Mutating a minibinder against perlucin-like

A tyrosine near the end of a helix marks the binding site on the target, a perlucin-like protein from Neoheterodontei. All structures and outcomes here are computed, and none has been tested at the bench.

Target sequence: MFGVLVLLSLTGFGYSACPQGWQSDYGHCYQFNTSNRKTWTDAATACRYEDVRAHLVYIDSAEEDLYIVSKLKPLVDTGQSSDKLTSVWIGGEDPVEGAWQWYGTGDPIVEYTNWYPGQPDSGSGDHDEDCVCLVGNHNYLWQDHRCTEPMFYVCDME

Starting binder, 64 residues: QIRVSDFSDVRVEFREEVRDGVTTYYVGLLGRLDGELYLIDRVETTNADRAERAREIFELLAAM

Here is the predicted structure of the unmutated complex.
């Protein structure tokens, strides 16, 4: 329990348009960060620092997945042969073995997934460091990876 | 747009409470804007690794 707080709602601020450099789609604002690579933790921090509503993207539907991939392809598909050079962090994490969730809300990742075949590799013993990325060389299908690997990243806010 | 840098006195509060052998962790990011204290972000969890990840992110935010 935090001390006595005067709780003021941040939801009362009018965000009818996306900030400069963010792209609007269906009530979301997205920022596609393909200029600098960051660890998962640093990417999550960067999203929240940019805007108090923002977080690493959650992908909750096939429609959202297709939109995000359509925006990533022209920025990421540069003829690179290395998987890590085409990898993009999203907001998924596995803090409890085999219980993938979206960072921030803690909502379980169960209704929609788009894992690369054989993923996630949760039986391998890498559970302490598993975070979710899209891999451009694998058609932006999802993989779990060490959270310390620097990757591009996508921020989202509603 | 409201950014963390718009707040002053940004700080992290961390607590744990043990009840019936279960530890619950509370991590909060607080800041002041226009004289009012806000809870910018929070995590409440029984998972120590999730709590530590949140604390790490909040400490980074407070240091920026």

That tyrosine, the target's Y49, lies against the binder's V4, L61 and M64. The binder's N-terminal loop runs past target residues E50 to V52, while its helix follows the target helix from W40 to Y49 and reaches the loops around E93, P95 and Y103. Each variant is made from the best design so far, called the parent sequence, and is compared with it. Mutated positions always belong to the binder.

Variant 1. Two loop mutations come together: I to M at position 2 and F to M at position 7. I2 rests against the target's F13 and V52 and shares backbone hydrogen bonding with V52, which F7 only grazes. The modeled complex suggests that the pair loosens binding, so the parent sequence stays. M2 keeps V52 but loses F13, M7 has no stable contact, and the binder's V4 leaves the target's Y49. The loop probably sits less snugly, though neither mutation can be singled out.

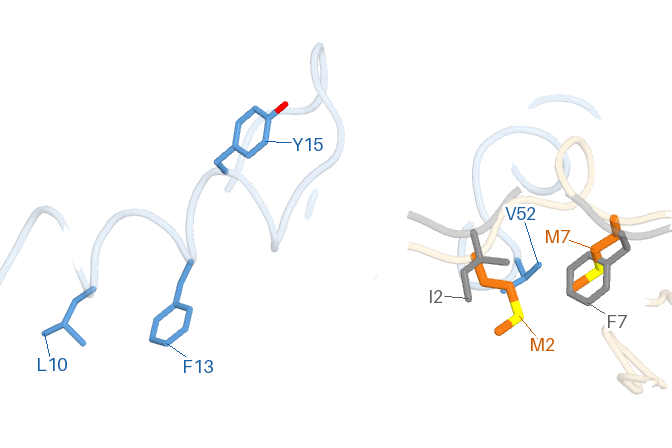
I to M at position 2 and F to M at position 7 near target L10, F13, Y15 and V52, with old side chains gray, new ones orange and target residues blue. In every panel, a dashed line is a polar contact in that particular model; the discussion ignores those that don't recur across predictions.

Variant 2. The mutation is E to R at position 56, a helix residue lying against the target's T41. According to the prediction, this variant binds about as well as the parent sequence, and it is not kept. R56 still touches T41, and the binder's R50 gains a hydrogen bond to the backbone of target Y103. Charge seems to matter little here, perhaps because threonine is neutral.

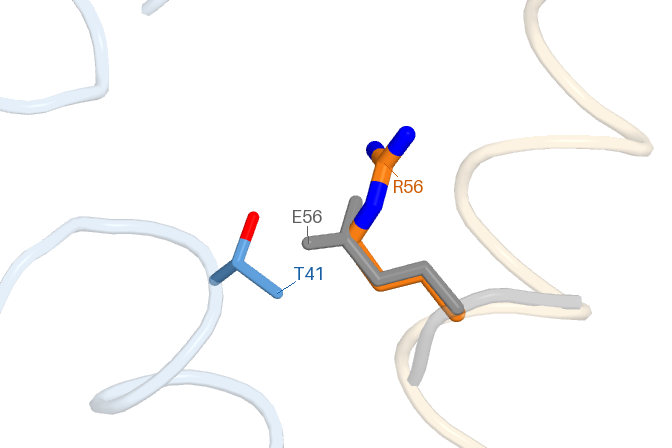
E to R at position 56, with target T41.

Variant 3. F to Q at position 58 replaces a helix residue that only brushes the target's Y103. The predicted grip on the target loosens greatly, and the mutation is dropped. The variant cannot be placed on the target with confidence, so its contacts are unknown. The phenylalanine may support the binder's own fold, a job that a polar glutamine would do poorly.

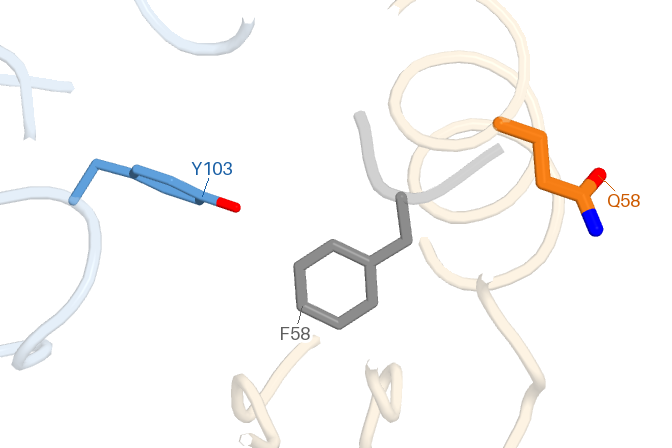
F to Q at position 58 near target Y103, with the variant laid onto the earlier design's pose.

Variant 4. L to Y at position 30 changes a residue of the second strand that is in faint contact with the target's L5. In predicted binding, the variant is superior, and it becomes the parent sequence. Y30 has no lasting target contact, and the binder's E13 and Y38 let go of target F2 and L8, respectively. The contacts do not explain the gain, which may arise within the binder.

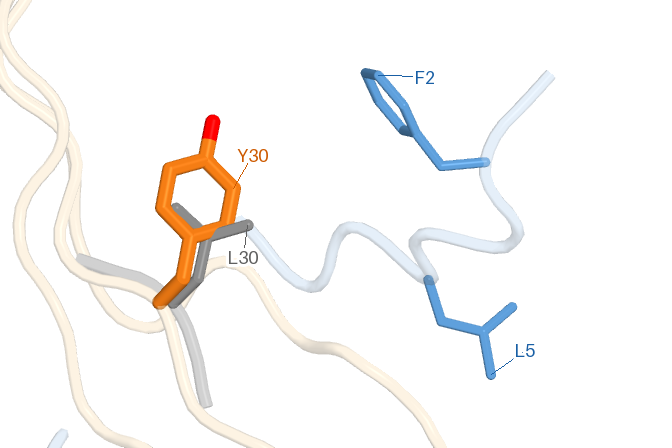
L to Y at position 30, with target F2 and L5.

Variant 5. D to Q at position 41 comes with R to N at position 53. The binder's D41 forms a salt bridge with target R48, and its R53 lies against target W40 and E93, pairing with the latter's charge. What the combination does in the model is reduce binding sharply, and it is discarded. Q41 still touches and hydrogen-bonds to R48, but the short N53 hardly reaches E93, and the binder's I2 adds a backbone hydrogen bond to target D51. The lost charge pairs are the likely cause, although their shares cannot be separated.

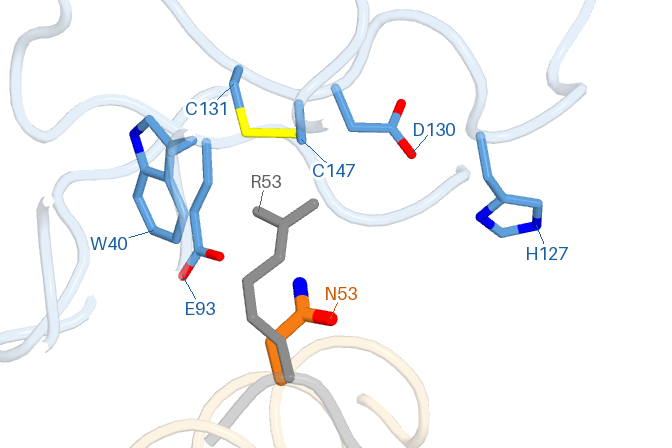
R to N at position 53, with target W40, E93, H127, D130, C131 and C147.

Variant 6. The mutation is S to W at position 5, where the loop serine skims the target's Y49. Should the binder carry it, affinity is expected to fall steeply, so the serine stays. W5 does settle against Y49, and the binder's D49 meets target P95, but its Q1 no longer rests against target D51. The bulky ring may win its contact by distorting the loop.

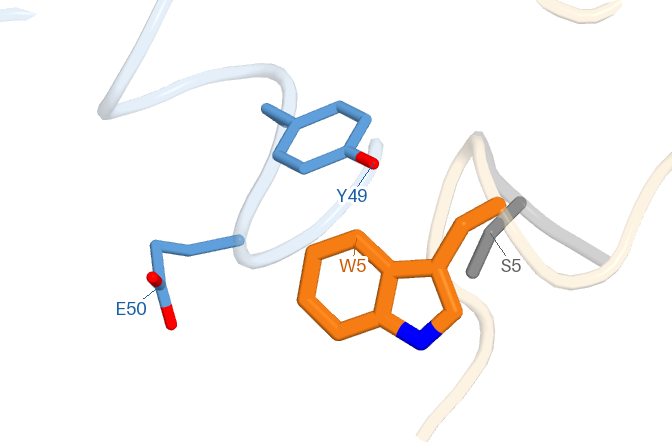
S to W at position 5, with target Y49 and E50.

Variant 7. R to I at position 3 alters a loop residue that lightly touches the target's Y49, E50 and V52. The modeled complex points to looser binding, and the parent sequence is retained. I3 also makes only glancing contacts, now including target D51. The binder's third strand picks up target L5, L8 and L10, while its V4 loses target Y49. A positive side chain may suit the acidic E50 and D51 better, even without a salt bridge.

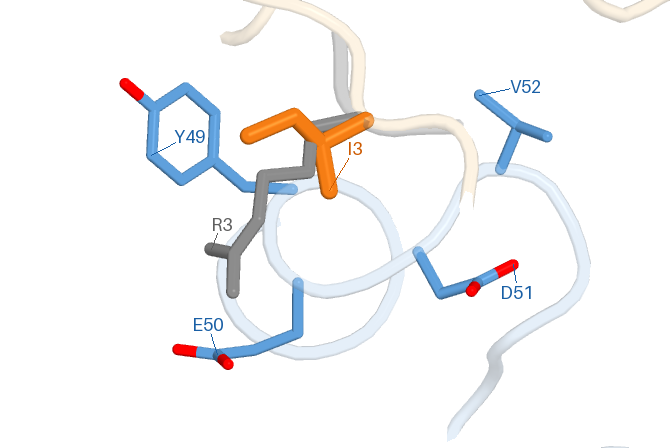
R to I at position 3, with target Y49, E50, D51 and V52.

Variant 8. S to T at position 5 adds a methyl group to the serine at the edge of the target's Y49. This variant is predicted to bind worse than the parent sequence and is set aside. T5 makes fuller contact with Y49, as tryptophan does, again without benefit. The contacts offer no explanation, but the loop may need a shape that a small side chain allows.

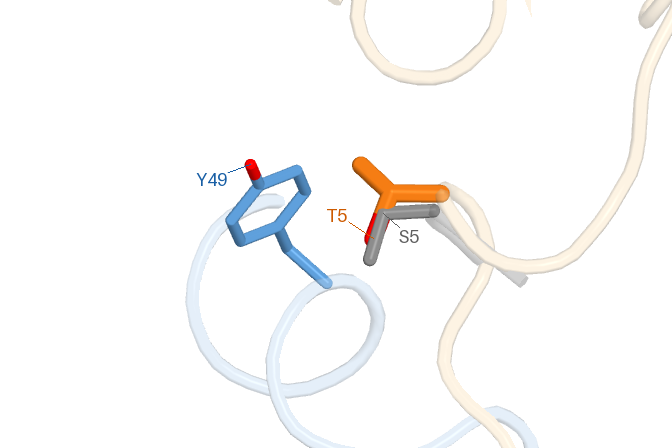
S to T at position 5, with target Y49.

Variant 9. The mutation is R to Q at position 50, a helix residue that in this parent sequence forms a salt bridge with the target's E93 and leans on P95. The computed grip loosens a great deal, and the arginine remains. Q50 keeps P95 but loses the salt bridge, while the binder's Y38 regains target L8. Glutamine, shorter and neutral, probably engages these target loops less fully.

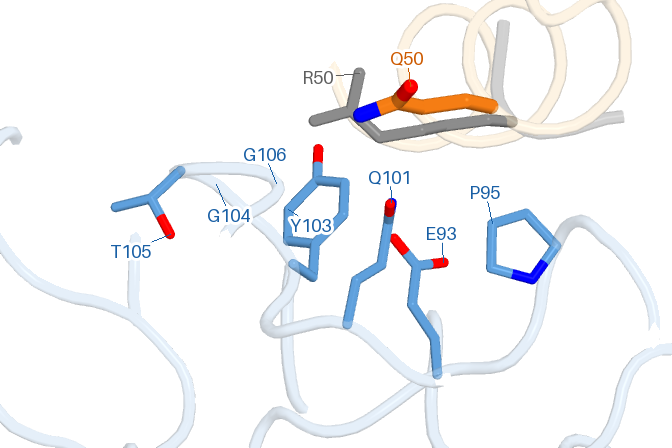
R to Q at position 50, with target E93, P95, Q101 and Y103 to G106.

Variant 10. L to K at position 60 replaces a helix leucine resting on the target's T45. In terms of modeled binding, the variant surpasses the parent sequence and takes its place. K60 keeps T45 and adds a salt bridge with target D42, and the binder's I57 now meets target A44. Lysine plausibly suits this spot because its hydrocarbon stem does the leucine's job while its charged tip reaches the neighboring acid.

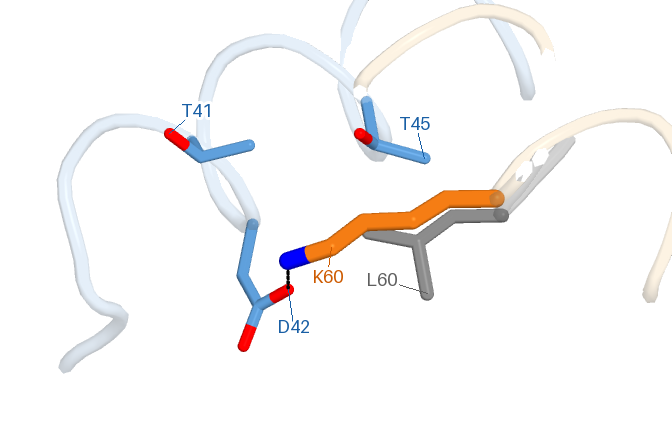
L to K at position 60, with target T41, D42 and T45.

Variant 11. The mutation is S to V at position 5, where the serine now sits against the target's Y49. Its computed effect is a large reduction in binding, and it is not adopted. V5 touches the same tyrosine, so the contacts do not account for the drop. Tryptophan, threonine and valine are all larger than serine, which suggests that this part of the loop has little tolerance for bulk.

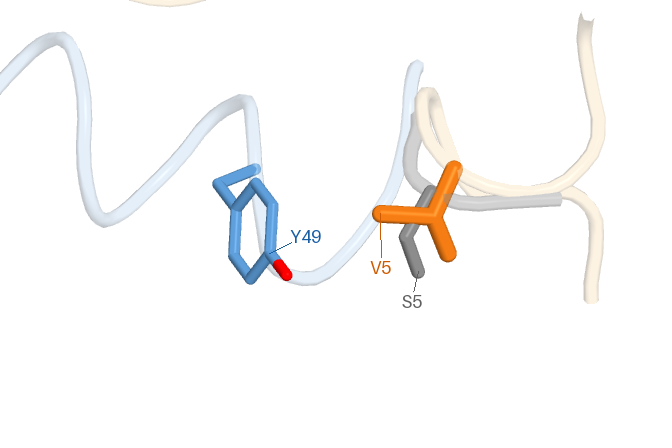
S to V at position 5, with target Y49.

Variant 12. R to Y at position 50 is combined with E to R at position 56. In the current parent sequence, R50 hydrogen-bonds to the backbone of target Y103 and G104 and touches G106, while E56 lies against target T41. With both mutations, affinity is predicted to fall far, and neither is kept. Y50 contacts E93, Y103 and G106 and bonds to the G104 backbone, but R56 has no stable partner and the binder's I57 loses target A44. The helix may be seated less well, with the blame not assignable to either mutation alone.

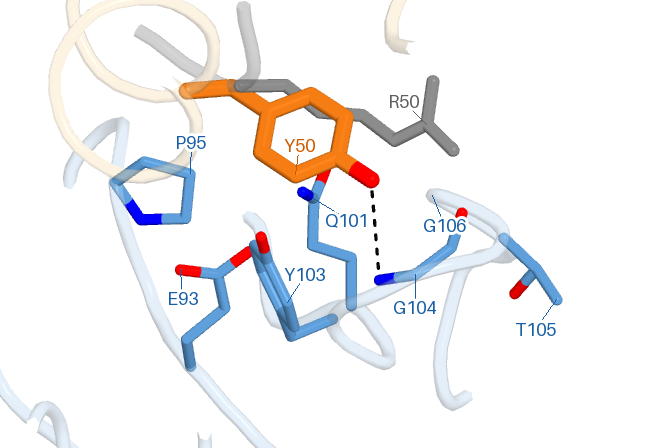
R to Y at position 50, with target E93, P95, Q101 and Y103 to G106.

Variant 13. R to Q at position 50 returns, now in the parent sequence carrying K60, where the arginine holds the backbone of target Y103 and G104 and touches G106. The model suggests looser binding, and the mutation is dropped. Q50 instead touches target P95 and hydrogen-bonds to Q101; the binder's N47 gains target V96, and its I57 loses target A44. These new contacts apparently do not replace the longer reach to the loop backbone.

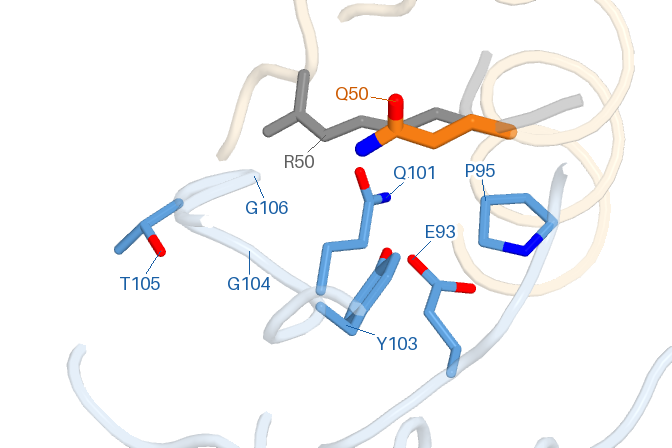
R to Q at position 50, with target E93, P95, Q101 and Y103 to G106.

Variant 14. V to M at position 4 comes with D to K at position 49. The binder's V4 lies against the target's Y49, and its D49, in the helix, against the target's P95. According to the prediction, the variant binds better, and both mutations enter the parent sequence. M4 touches target Y49 and V52 and forms a backbone-to-backbone hydrogen bond with Y49. K49 keeps P95 and adds a salt bridge with target D130. The binder's R50 regains P95, and its S5 comes away from the tyrosine. A better anchored loop and the removal of an acid near D130 are both plausible reasons, and neither is isolated.

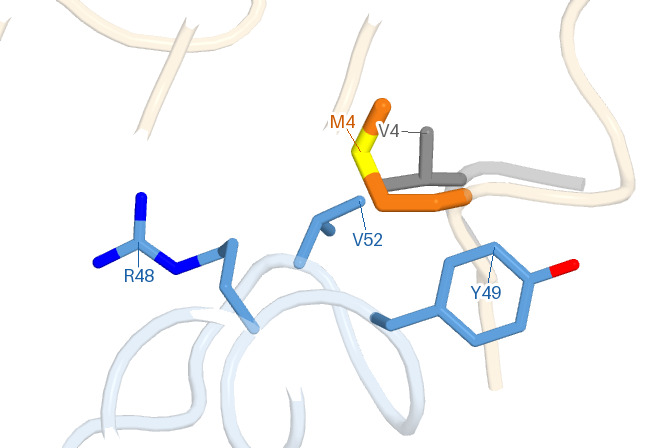
V to M at position 4, with target R48, Y49 and V52.

Variant 15. R to Y at position 50 now comes alone, replacing an arginine that touches target P95 and bonds to the backbone of Y103 and G104. The modeled grip neither tightens nor loosens appreciably, so the parent sequence stands. Y50 lies against P95, Y103 and G106 and bonds to the backbone of G104 and G106. Elsewhere the binder gains contacts with the target's N-terminal segment but loses its E56 hydrogen bond to T41 and its I57 contact with A44. Reaching this loop backbone seems to matter more than charge, and the drop in variant 12 may reflect that combination or its different parent sequence.

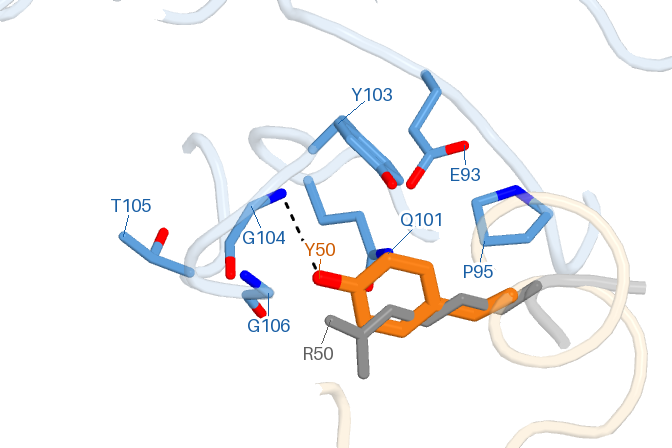
R to Y at position 50, with target E93, P95, Q101 and Y103 to G106.

Variant 16. K to Y at position 49 replaces the lysine that rests on the target's P95 and pairs with D130. In predicted binding, the variant is on par with the parent sequence, which is retained. The new tyrosine spreads over target P95, V96 and H127. The binder's R50 shifts from target P95 toward T105 and G106, and its K60 loses a hydrogen bond to target T41. The salt bridge with D130 appears to be dispensable.

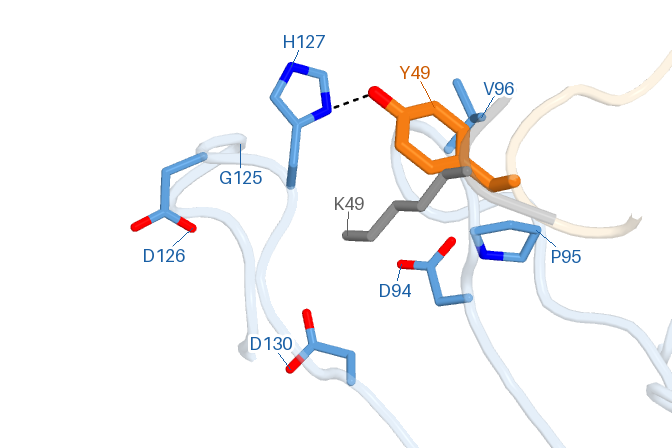
K to Y at position 49, with target D94, P95, V96, H127 and D130.

Variant 17. Q to H at position 1 is paired with K to W at position 49. Q1 touches the target's P19 and hydrogen-bonds to D51 and the E50 backbone, while K49 holds target P95 and D130. In the model the pair reduces binding, and it is not carried forward. H1 keeps P19 and D51 and adds target Y15 but loses the E50 bond, and W49 touches target P95 and E129. The binder's N47 and R50 both leave P95, and R50 loses its bond to target Y103. Both ends of the interface are disturbed, so either mutation could be responsible.

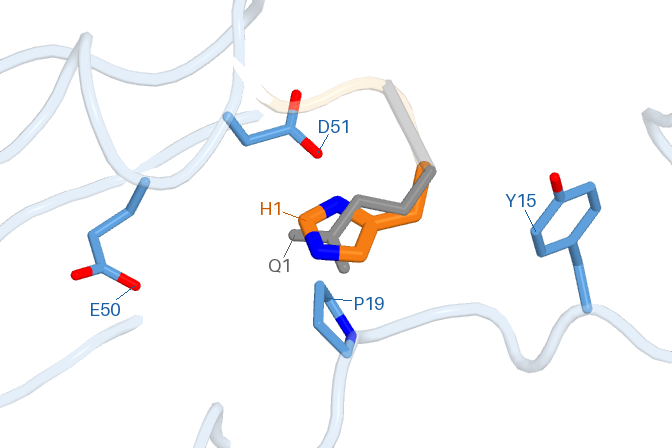
Q to H at position 1 with target Y15, P19, E50 and D51, the old binder laid onto the new pose.

Variant 18. K to I at position 49 puts a nonpolar side chain in place of the lysine that meets the target's P95 and D130. Should the binder carry it, predicted affinity holds roughly steady, and the lysine stays. I49 touches only P95. With the tyrosine result, this suggests that covering the proline is enough, and that the D130 salt bridge is unlikely to explain the gain in variant 14.

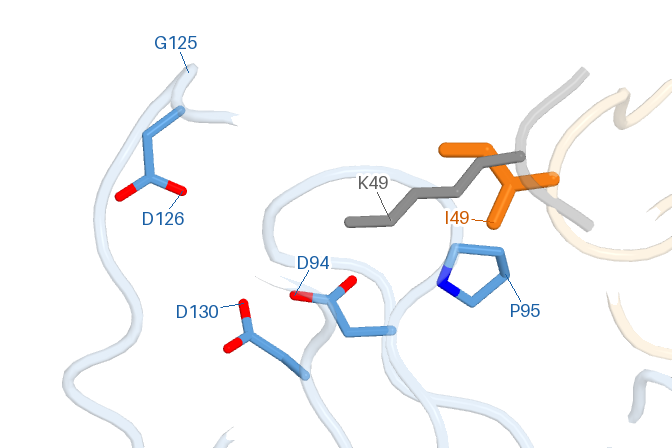
K to I at position 49, with target D94, P95, G125, D126 and D130.

Variant 19. The mutation is Q to D at position 1, where the glutamine touches the target's P19 and bonds to D51 and the E50 backbone. The modeled complex suggests that binding loosens, and the parent sequence is unchanged. D1 loses those interactions and merely grazes the target's D51 and R53. Aspartate is shorter and brings a negative charge up to two acids, which probably suits this corner poorly.

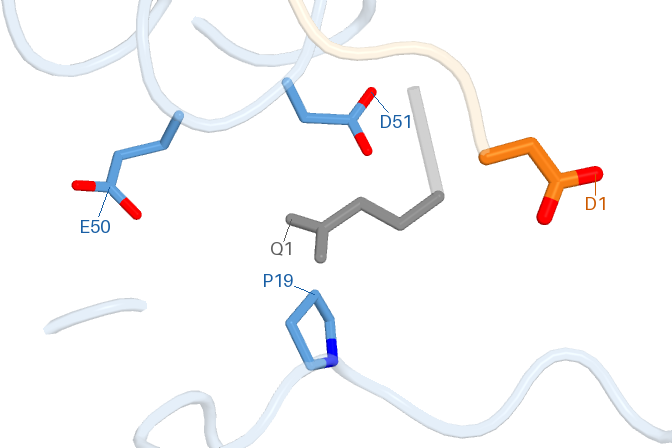
Q to D at position 1, with target P19, E50 and D51.

The best design overall is variant 14, which carries M4, Y30, K49 and K60 and is predicted to bind far better than the starting binder.

Final binder: QIRMSDFSDVRVEFREEVRDGVTTYYVGLYGRLDGELYLIDRVETTNAKRAERAREIFEKLAAM

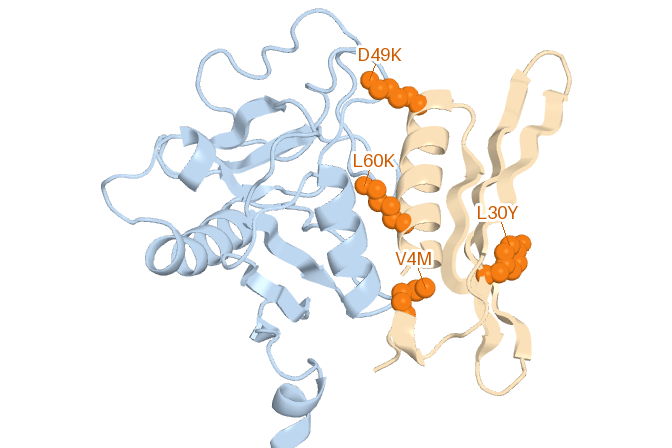
The whole final complex, with the target pale blue, the binder pale orange and the side chains that differ from the start as orange spheres.

The predictions favor a binder that holds this target with both its N-terminal loop and its helix. In the loop, they favor glutamine at position 1 to hydrogen-bond with target E50 and D51, arginine at 3 and a small serine at 5. Nonpolar I2 and M4 cover target V52 and Y49 and pair with their backbones, supported by the binder's I40, L61 and M64.

Along the helix, the favored design has I57 against target A44, T45 and Y103, and a lysine at 60 that both covers T45 and reaches D42. Position 50 does best with a long hydrogen-bond donor, arginine or tyrosine, that reaches the target backbone around G104. The binder's D41 and R53 are worth keeping for their salt bridges to target R48 and E93, though they are tested only together. Position 49 accepts lysine, tyrosine or isoleucine over target P95. F58 and Y30 are favored despite little direct contact.

The predictions argue against aspartate at position 1, isoleucine at 3, larger side chains at 5, glutamine at 50 or 58, and combining tyrosine at 50 with arginine at 56. Contact with the target's hydrophobic N-terminal segment shows no consistent benefit, and the final interface does without it.